# Substitutions in a minibinder against an SCP2 domain protein

The target is an SCP2 sterol-binding domain-containing protein from unclassified Caldilineaceae.

Target sequence: MKSTTVHPVVLRLQATFQRLQEETKAMQAFGASGLVVRVRLEGHDQEILVDGRLQEVFWDPRPGRADLELHLPADLLHRILMEEASFRKSFMNGDIRSQGNVFRAMPFADLLQAARSIYQDLDARAP

Starting binder sequence: SKEEEAEEIMEEFEELFEEMGKEFDEREAELIKSGSTEELEELYEESEKDFNEKQRDFLQKMKELQ

Co-folded model of the target and the binder:
């Protein structure tokens, strides 16, 4: 692998989470759970670590344990954020592979719900 | 039809998932309040295994419809 090109979904999420932290208290609310979630995109070296204890999102690969590790295609993540696919059903169907207790995922699901409107708003501003 | 059977199996699993989540939330809250770290870890481990078993059953039923 010679290219480190960031996947378009990840770039959009970076902008999304920047606005989320500037315009809402959703990351602070997620932080109350103390949950650490790692998201890995199938076929890519990219991972996203959403650290509730630090109230930070890390966009580079990062060692350490997470409470939940989610593995899914980047296209599925995009469709979930566009409300074209269900996060909950994707877990149930096995389209998202997970390690950790799925019932602890509610605070992360709430964080994604808060992110959806911003993520979609960025698409509406595209030319 | 196979489509109607698949929808019924999905609905049953959705209801079960919701029930499991509600029981988990209630039990977790009790154990956090009591301060029982060992029982809380047991809850996390047991509920994860239970979900995996139910999901496996669901996926097998869906596979058998094909």
């Amino acid at each position: 692998m010679k290219s480190t090109t960031v996947h378009p979904v990840v770039l959009r999420l970076q902008a999304t989470f920047q606005r989320l932290q500037e315009e809402t208290k959703a990351m602070q609310a997620f932080g109350a759970s103390g949950l650490v979630v790692r998201v890995r995109l199938e076929g890519h070296d990219q991972e996203i670590l959403v650290d509730g204890r630090l109230q930070e999102v890390f966009w580079d690969p990062r060692p350490g344990r997470a409470d939940l590790e989610l593995h899914l295609p980047a296209d599925l993540l995009h469709r979930i954020l566009m409300e074209e696919a269900s996060f909950r059903k994707s877990f149930m169907n096995g389209d998202i592979r997970s390690q950790g207790n799925v019932f602890r995922a509610m605070p992360f699901a709430d964080l994604l719900q808060a992110a959806r409107s911003i993520y979609q708003d960025l698409d509406a501003r595209a030319p | 039809s196979k489509e109607e059977e698949a929808e019924e199996i999905m609905e049953e699993f959705e209801e079960l998932f919701e029930e499991m989540g509600k029981e988990f939330d209630e039990r977790e809250a009790e154990l956090i309040k009591s301060g029982s770290t060992e029982e809380l870890e047991e809850l996390y481990e047991e509920s994860e295994k239970d979900f995996n078993e139910k999901q496996r059953d669901f996926l097998q039923k869906m596979k058998e419809l094909q």

All complexes described here are modeled, and every binding outcome is a prediction rather than a measurement.

## Variant 1

Changing phenylalanine 58 to tryptophan in the binder's second helix lowers computed binding. Phe58 only grazes target Met92 and Asn93, whereas the larger ring packs against Asn93. Elsewhere, binder Glu14 loses its bonds to target Arg88 and Lys89, which may outweigh the contacts gained. The starting design stays.

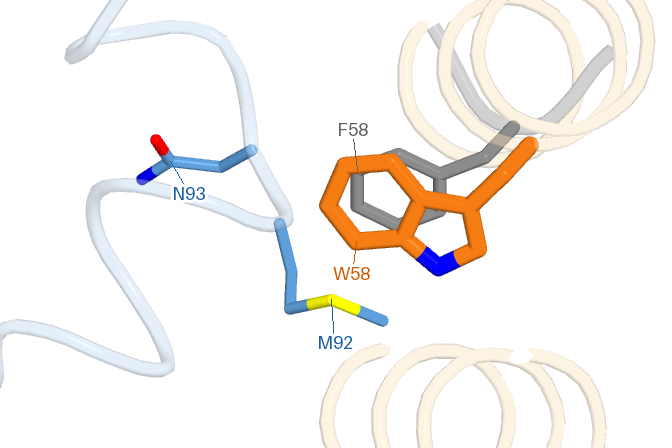
Phenylalanine 58 (gray) to tryptophan (orange), beside target Met92 and Asn93 (blue). These views use one predicted model apiece and draw its polar contacts as dashes; the description keeps to bonds found in a majority of the models.

## Variant 2

With phenylalanine 58 to leucine and leucine 59 to tryptophan, computed binding goes down sharply. Both original residues lightly touch target Asn93. The variant cannot be placed reliably on the target, so contacts offer no explanation, and neither substitution is kept.

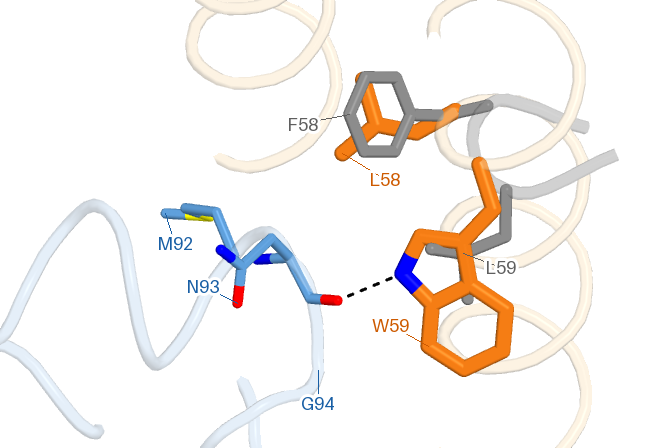
Phenylalanine 58 to leucine and leucine 59 to tryptophan, near target Met92, Asn93 and Gly94.

## Variant 3

Leucine 59 to histidine sends computed binding down. Where leucine skims target Asn93, histidine packs against it and hydrogen bonds to its backbone. However, binder Glu14 loses its contacts with target Arg88, Lys89 and Met92, possibly too high a price. Leu59 stays.

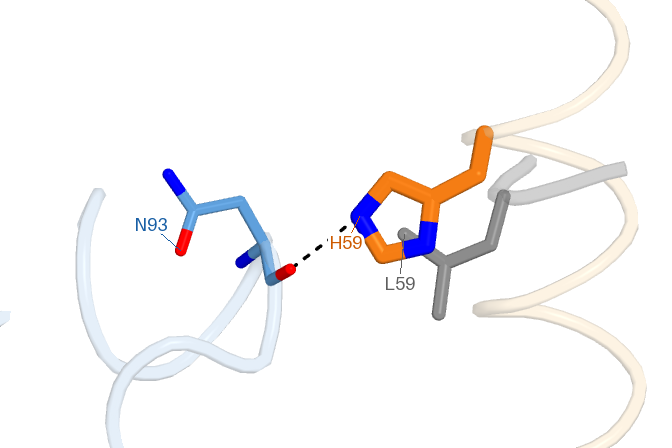
Leucine 59 to histidine, beside target Asn93.

## Variant 4

This variant combines phenylalanine 17 to tyrosine, in the first helix, with phenylalanine 58 to tyrosine. Computed binding goes up.

Binder Tyr17 keeps the packing on target Met92 and Phe103, leaves Arg88, adds Phe91 and Val102, and hydrogen bonds to the Val102 backbone. Binder Tyr58 packs against and hydrogen bonds to target Asn93, while binder Asp25 and Glu28 gain salt bridges to target Arg104. Tyrosine plausibly suits these sites by retaining the ring while offering a hydroxyl to nearby polar groups. The pair shares the credit and gives the best design so far.

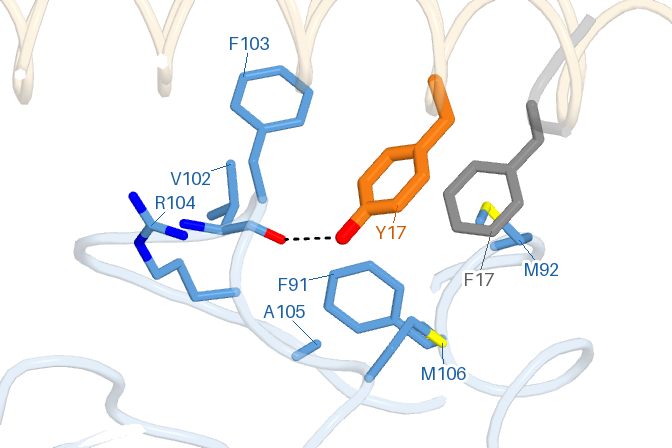
Phenylalanine 17 to tyrosine, among target residues including Phe91, Met92, Val102 and Phe103.

## Variant 5

Returning tyrosine 17 to phenylalanine while changing glutamate 18 to glutamine brings computed binding down. Phe17 cannot hydrogen bond to the target's Val102 backbone, and neutral Gln18 merely packs against target Arg88, where glutamate forms a salt bridge. Either loss could matter, and both substitutions are discarded.

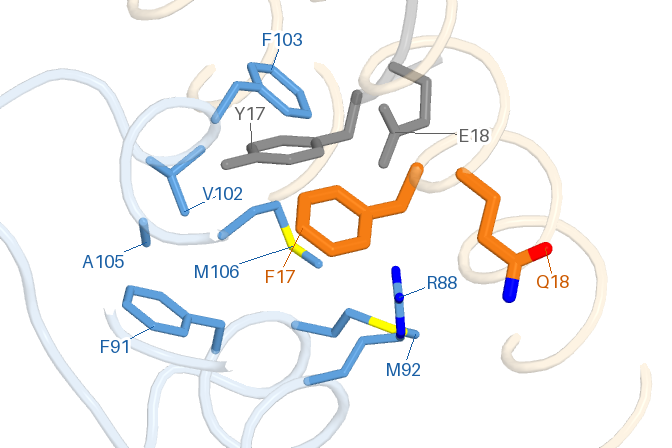
Tyrosine 17 to phenylalanine and glutamate 18 to glutamine, with target residues including Arg88, Met92 and Val102.

## Variant 6

When glutamine 55 to histidine accompanies leucine 59 to glutamine, computed binding falls steeply. In the best design so far, which is retained, Gln55 hydrogen bonds to the backbone of target Phe91 and Met92, and Leu59 rests on target Asn93. Histidine may not reproduce glutamine's bonding geometry, but there is no dependable model of the variant to check.

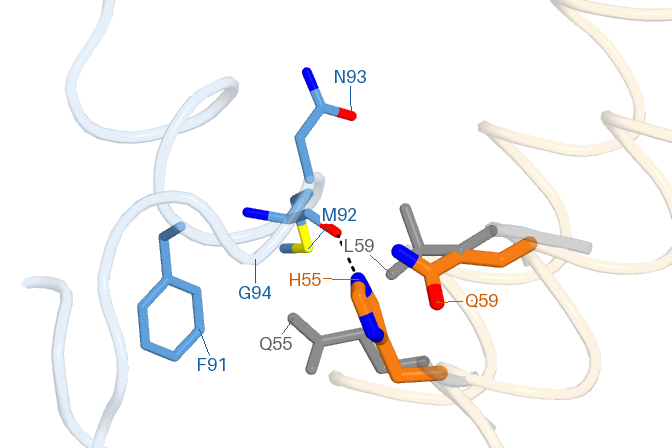
Glutamine 55 to histidine and leucine 59 to glutamine, beside target Phe91 through Gly94.

## Variant 7

Pairing phenylalanine 13 to methionine with glutamate 28 to glutamine produces a large drop in computed binding. Met13 still packs on target Met92, but Gln28 gives up the salt bridge to target Arg104, and binder Tyr17 loses its hydrogen bond to target Val102. These polar losses may contribute. The pair is rejected.

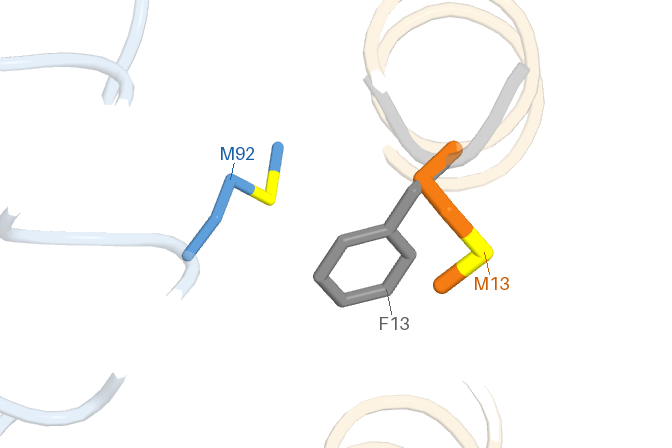
Phenylalanine 13 to methionine near target Met92, with the old binder laid onto the new pose.

## Variant 8

After serine 47 to phenylalanine in the second helix, computed binding goes down. Both side chains pack against target Phe103, so the contacts leave the decline unexplained. The binder keeps the smaller serine.

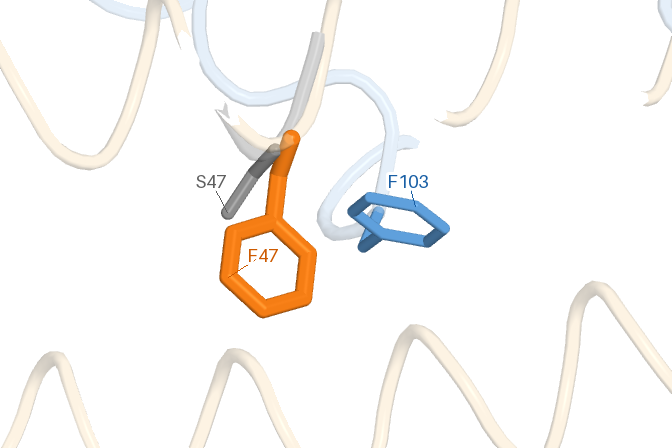
Serine 47 to phenylalanine, beside target Phe103.

## Variant 9

Methionine 10 to phenylalanine and glutamate 14 to tyrosine, a turn apart on the first helix, together raise computed binding.

Whereas binder Met10 packs only on target Lys89, Phe10 also reaches Arg88 and Met92. Tyr14 trades a salt bridge with target Arg88 for packing against Arg88, Met92 and Met106, and binder Glu11 takes over the charge pairing. The rings probably help by covering the methionines and the hydrocarbon stems of the basic side chains. Both enter the best design so far.

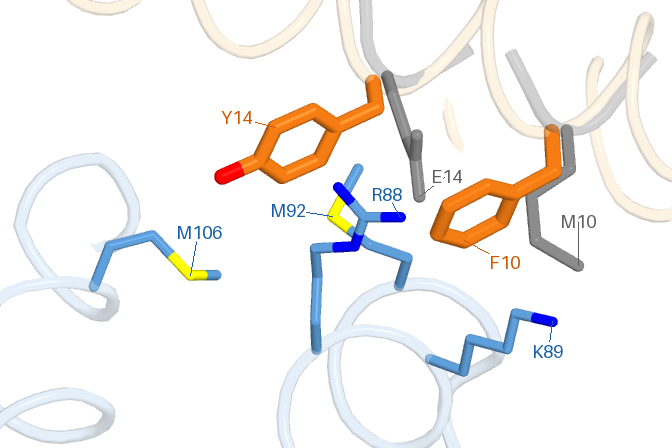
Methionine 10 to phenylalanine and glutamate 14 to tyrosine, with target Arg88, Lys89, Met92 and Met106.

## Variant 10

With phenylalanine 10 to asparagine and phenylalanine 13 to methionine, computed binding goes far down. Met13 preserves contact with target Met92, but small, polar Asn10 only brushes target Lys89 and Met92, and binder Glu11 loses its bridge to target Arg88. Lost aromatic packing is a likely contributor. Both phenylalanines remain.

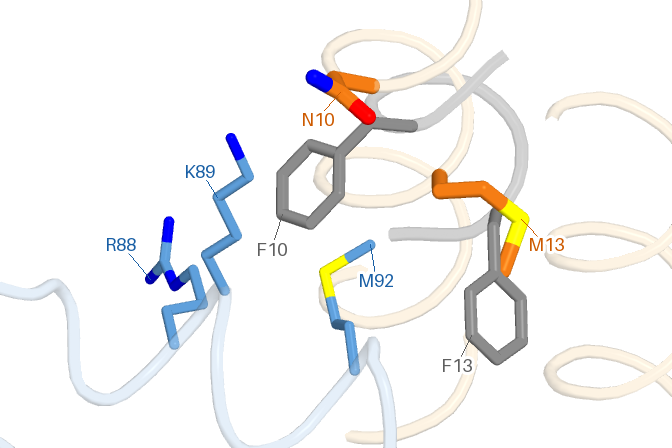
Phenylalanine 10 to asparagine and phenylalanine 13 to methionine, near target Arg88, Lys89 and Met92.

## Variant 11

Glutamate 64 to alanine leaves computed binding about the same. This position lies near the end of the second helix, where neither side chain makes lasting contact with the target. The substitution is not adopted.

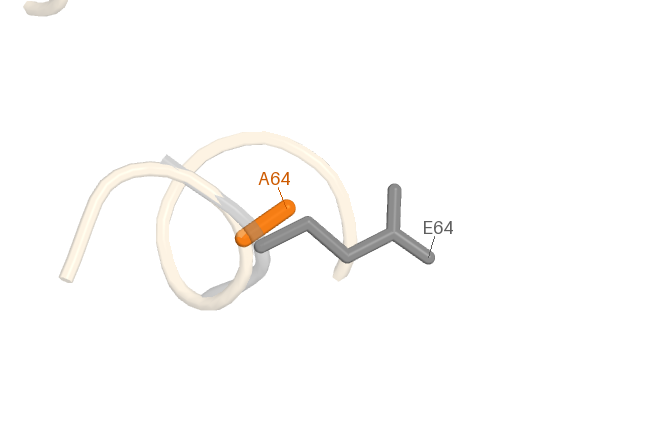
Glutamate 64 to alanine, with no target residue close enough to draw.

## Variant 12

Phenylalanine 13 to glutamine comes with methionine 20 to threonine, and computed binding holds roughly steady. Gln13 largely withdraws from target Met92, while Thr20 maintains packing on target Phe103. Binder Tyr17 gains a hydrogen bond to the target's Ala105 backbone, perhaps offsetting losses that include the bridge from binder Glu28 to target Arg104. Neither substitution is carried forward.

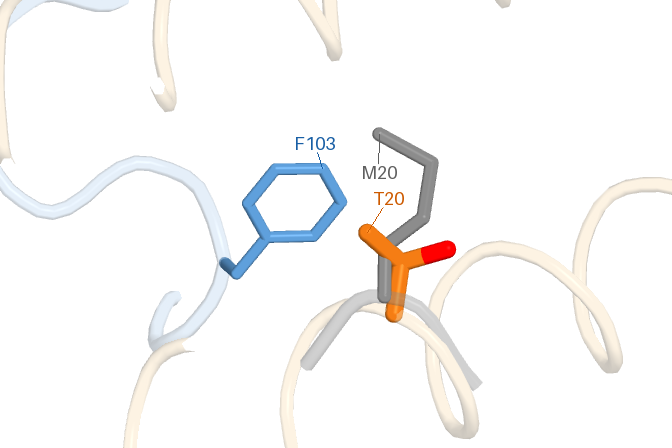
Methionine 20 to threonine, beside target Phe103.

## Variant 13

On changing tyrosine 44 to leucine in the second helix, computed binding goes up. Tyrosine makes only glancing contact with target Gly100 and Asn101, whereas leucine settles against Asn101. The shorter, branched side chain seems to fit this target loop better. This becomes the best design so far.

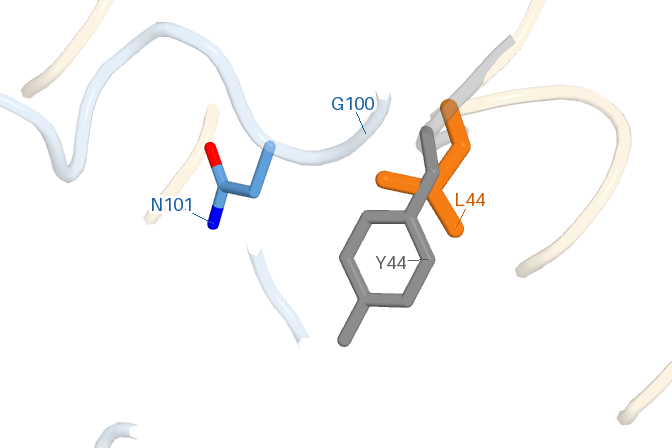
Tyrosine 44 to leucine, beside target Gly100 and Asn101.

## Variant 14

Glutamate 28 to phenylalanine plus leucine 59 to glutamine drives computed binding sharply down. Phe28 has no stable target contact, and target Arg104 loses its bridges to binder positions 25 and 28. Gln59 only grazes target Asn93 and Gly94, replacing leucine's packing on Asn93. Either site could be responsible, and the pair is dropped.

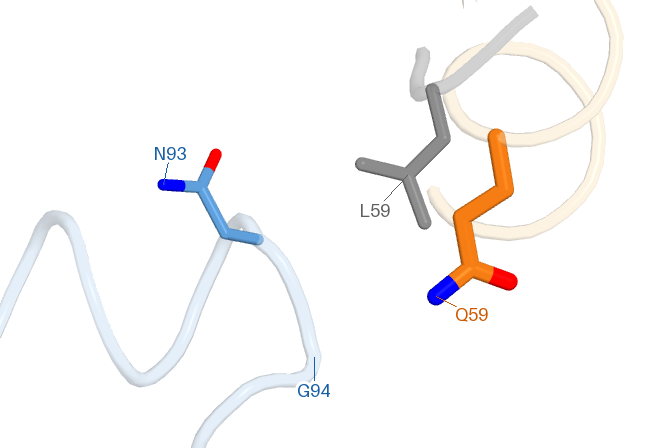
Leucine 59 to glutamine, near target Asn93 and Gly94.

## Variant 15

With phenylalanine 10 to tyrosine, computed binding hardly moves. The ring still covers target Arg88, Lys89 and Met92, and an added hydrogen bond to Arg88 brings no evident benefit. Packing appears to be what counts here. Phe10 stays.

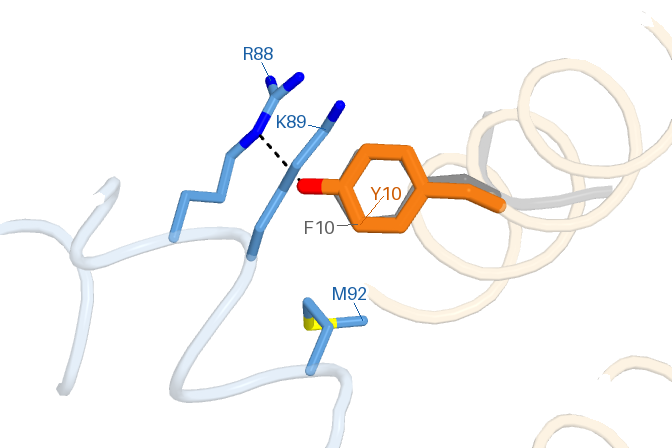
Phenylalanine 10 to tyrosine, with target Arg88, Lys89 and Met92.

## Variant 16

Combining glutamate 7 to isoleucine with glutamate 28 to serine greatly lowers computed binding. The glutamates form salt bridges to target Lys89 and Arg104, respectively, while neither replacement holds a target contact. Binder Phe10, Tyr14 and Tyr17 also lose some packing, suggesting that charges toward either end of the first helix help position it. Both glutamates are retained.

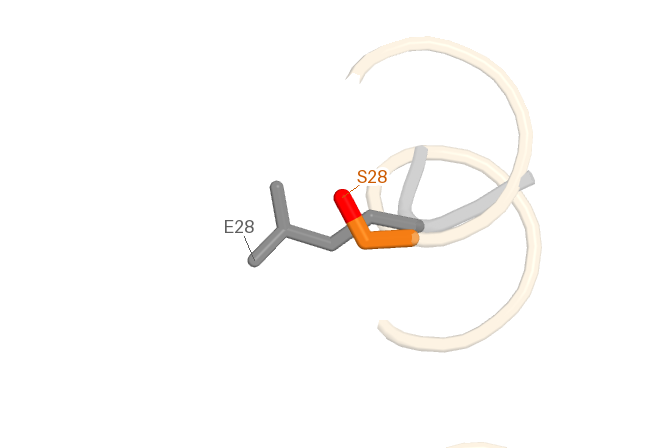
Glutamate 28 to serine, with the old binder laid onto the new pose and no target residue close enough to draw.

## Variant 17

Phenylalanine 10 to arginine takes computed binding down. The ring's packing on target Arg88, Lys89 and Met92 disappears, as does the bridge from binder Glu7 to Lys89. This basic patch probably repels another positive charge, and the substitution is discarded.

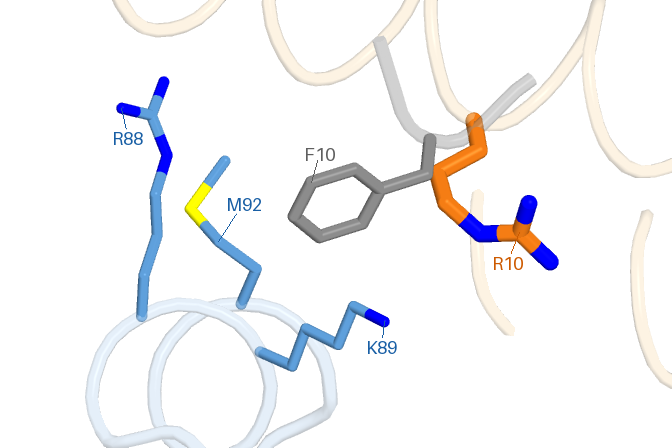
Phenylalanine 10 to arginine, near target Arg88, Lys89 and Met92.

## The final design and its interface

Variant 13 is the best overall, with computed binding far above the start and a confidently predicted interface. It carries the new residues Phe10, Tyr14, Tyr17, Leu44 and Tyr58.

Final binder sequence: SKEEEAEEIFEEFYELYEEMGKEFDEREAELIKSGSTEELEELLEESEKDFNEKQRDYLQKMKELQ

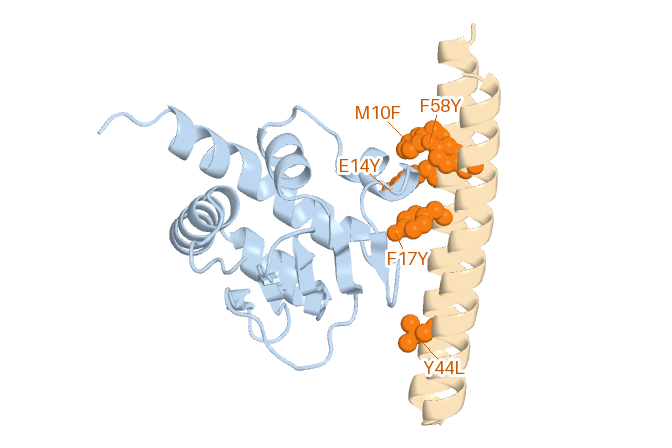
The final complex, with the target pale blue, the binder pale orange and side chains that differ from the start as orange spheres.

On the binder's first helix, the predictions favor an aromatic face: phenylalanine or tyrosine at position 10 and tyrosine at 14 around target Arg88 and Met92, with Tyr17 reaching the target's Val102 backbone. Acidic residues flank these rings, with binder Glu7 facing target Lys89, Glu11 facing Arg88, and Asp25 and Glu28 facing Arg104.

On the second helix, they favor Leu44 against target Asn101, Gln55 bonding to the target backbone, and Tyr58 and Leu59 against target Asn93. Binder Phe51, never varied, packs on target Phe91, Val102 and Phe103. Many of these preferences come from paired substitutions, so individual contributions remain uncertain.

The predictions disfavor arginine at binder position 10, phenylalanine at 47, tryptophan at 58 and histidine at 59. They also argue against combinations that put a small polar residue at 10 or replace Glu28 or Leu59.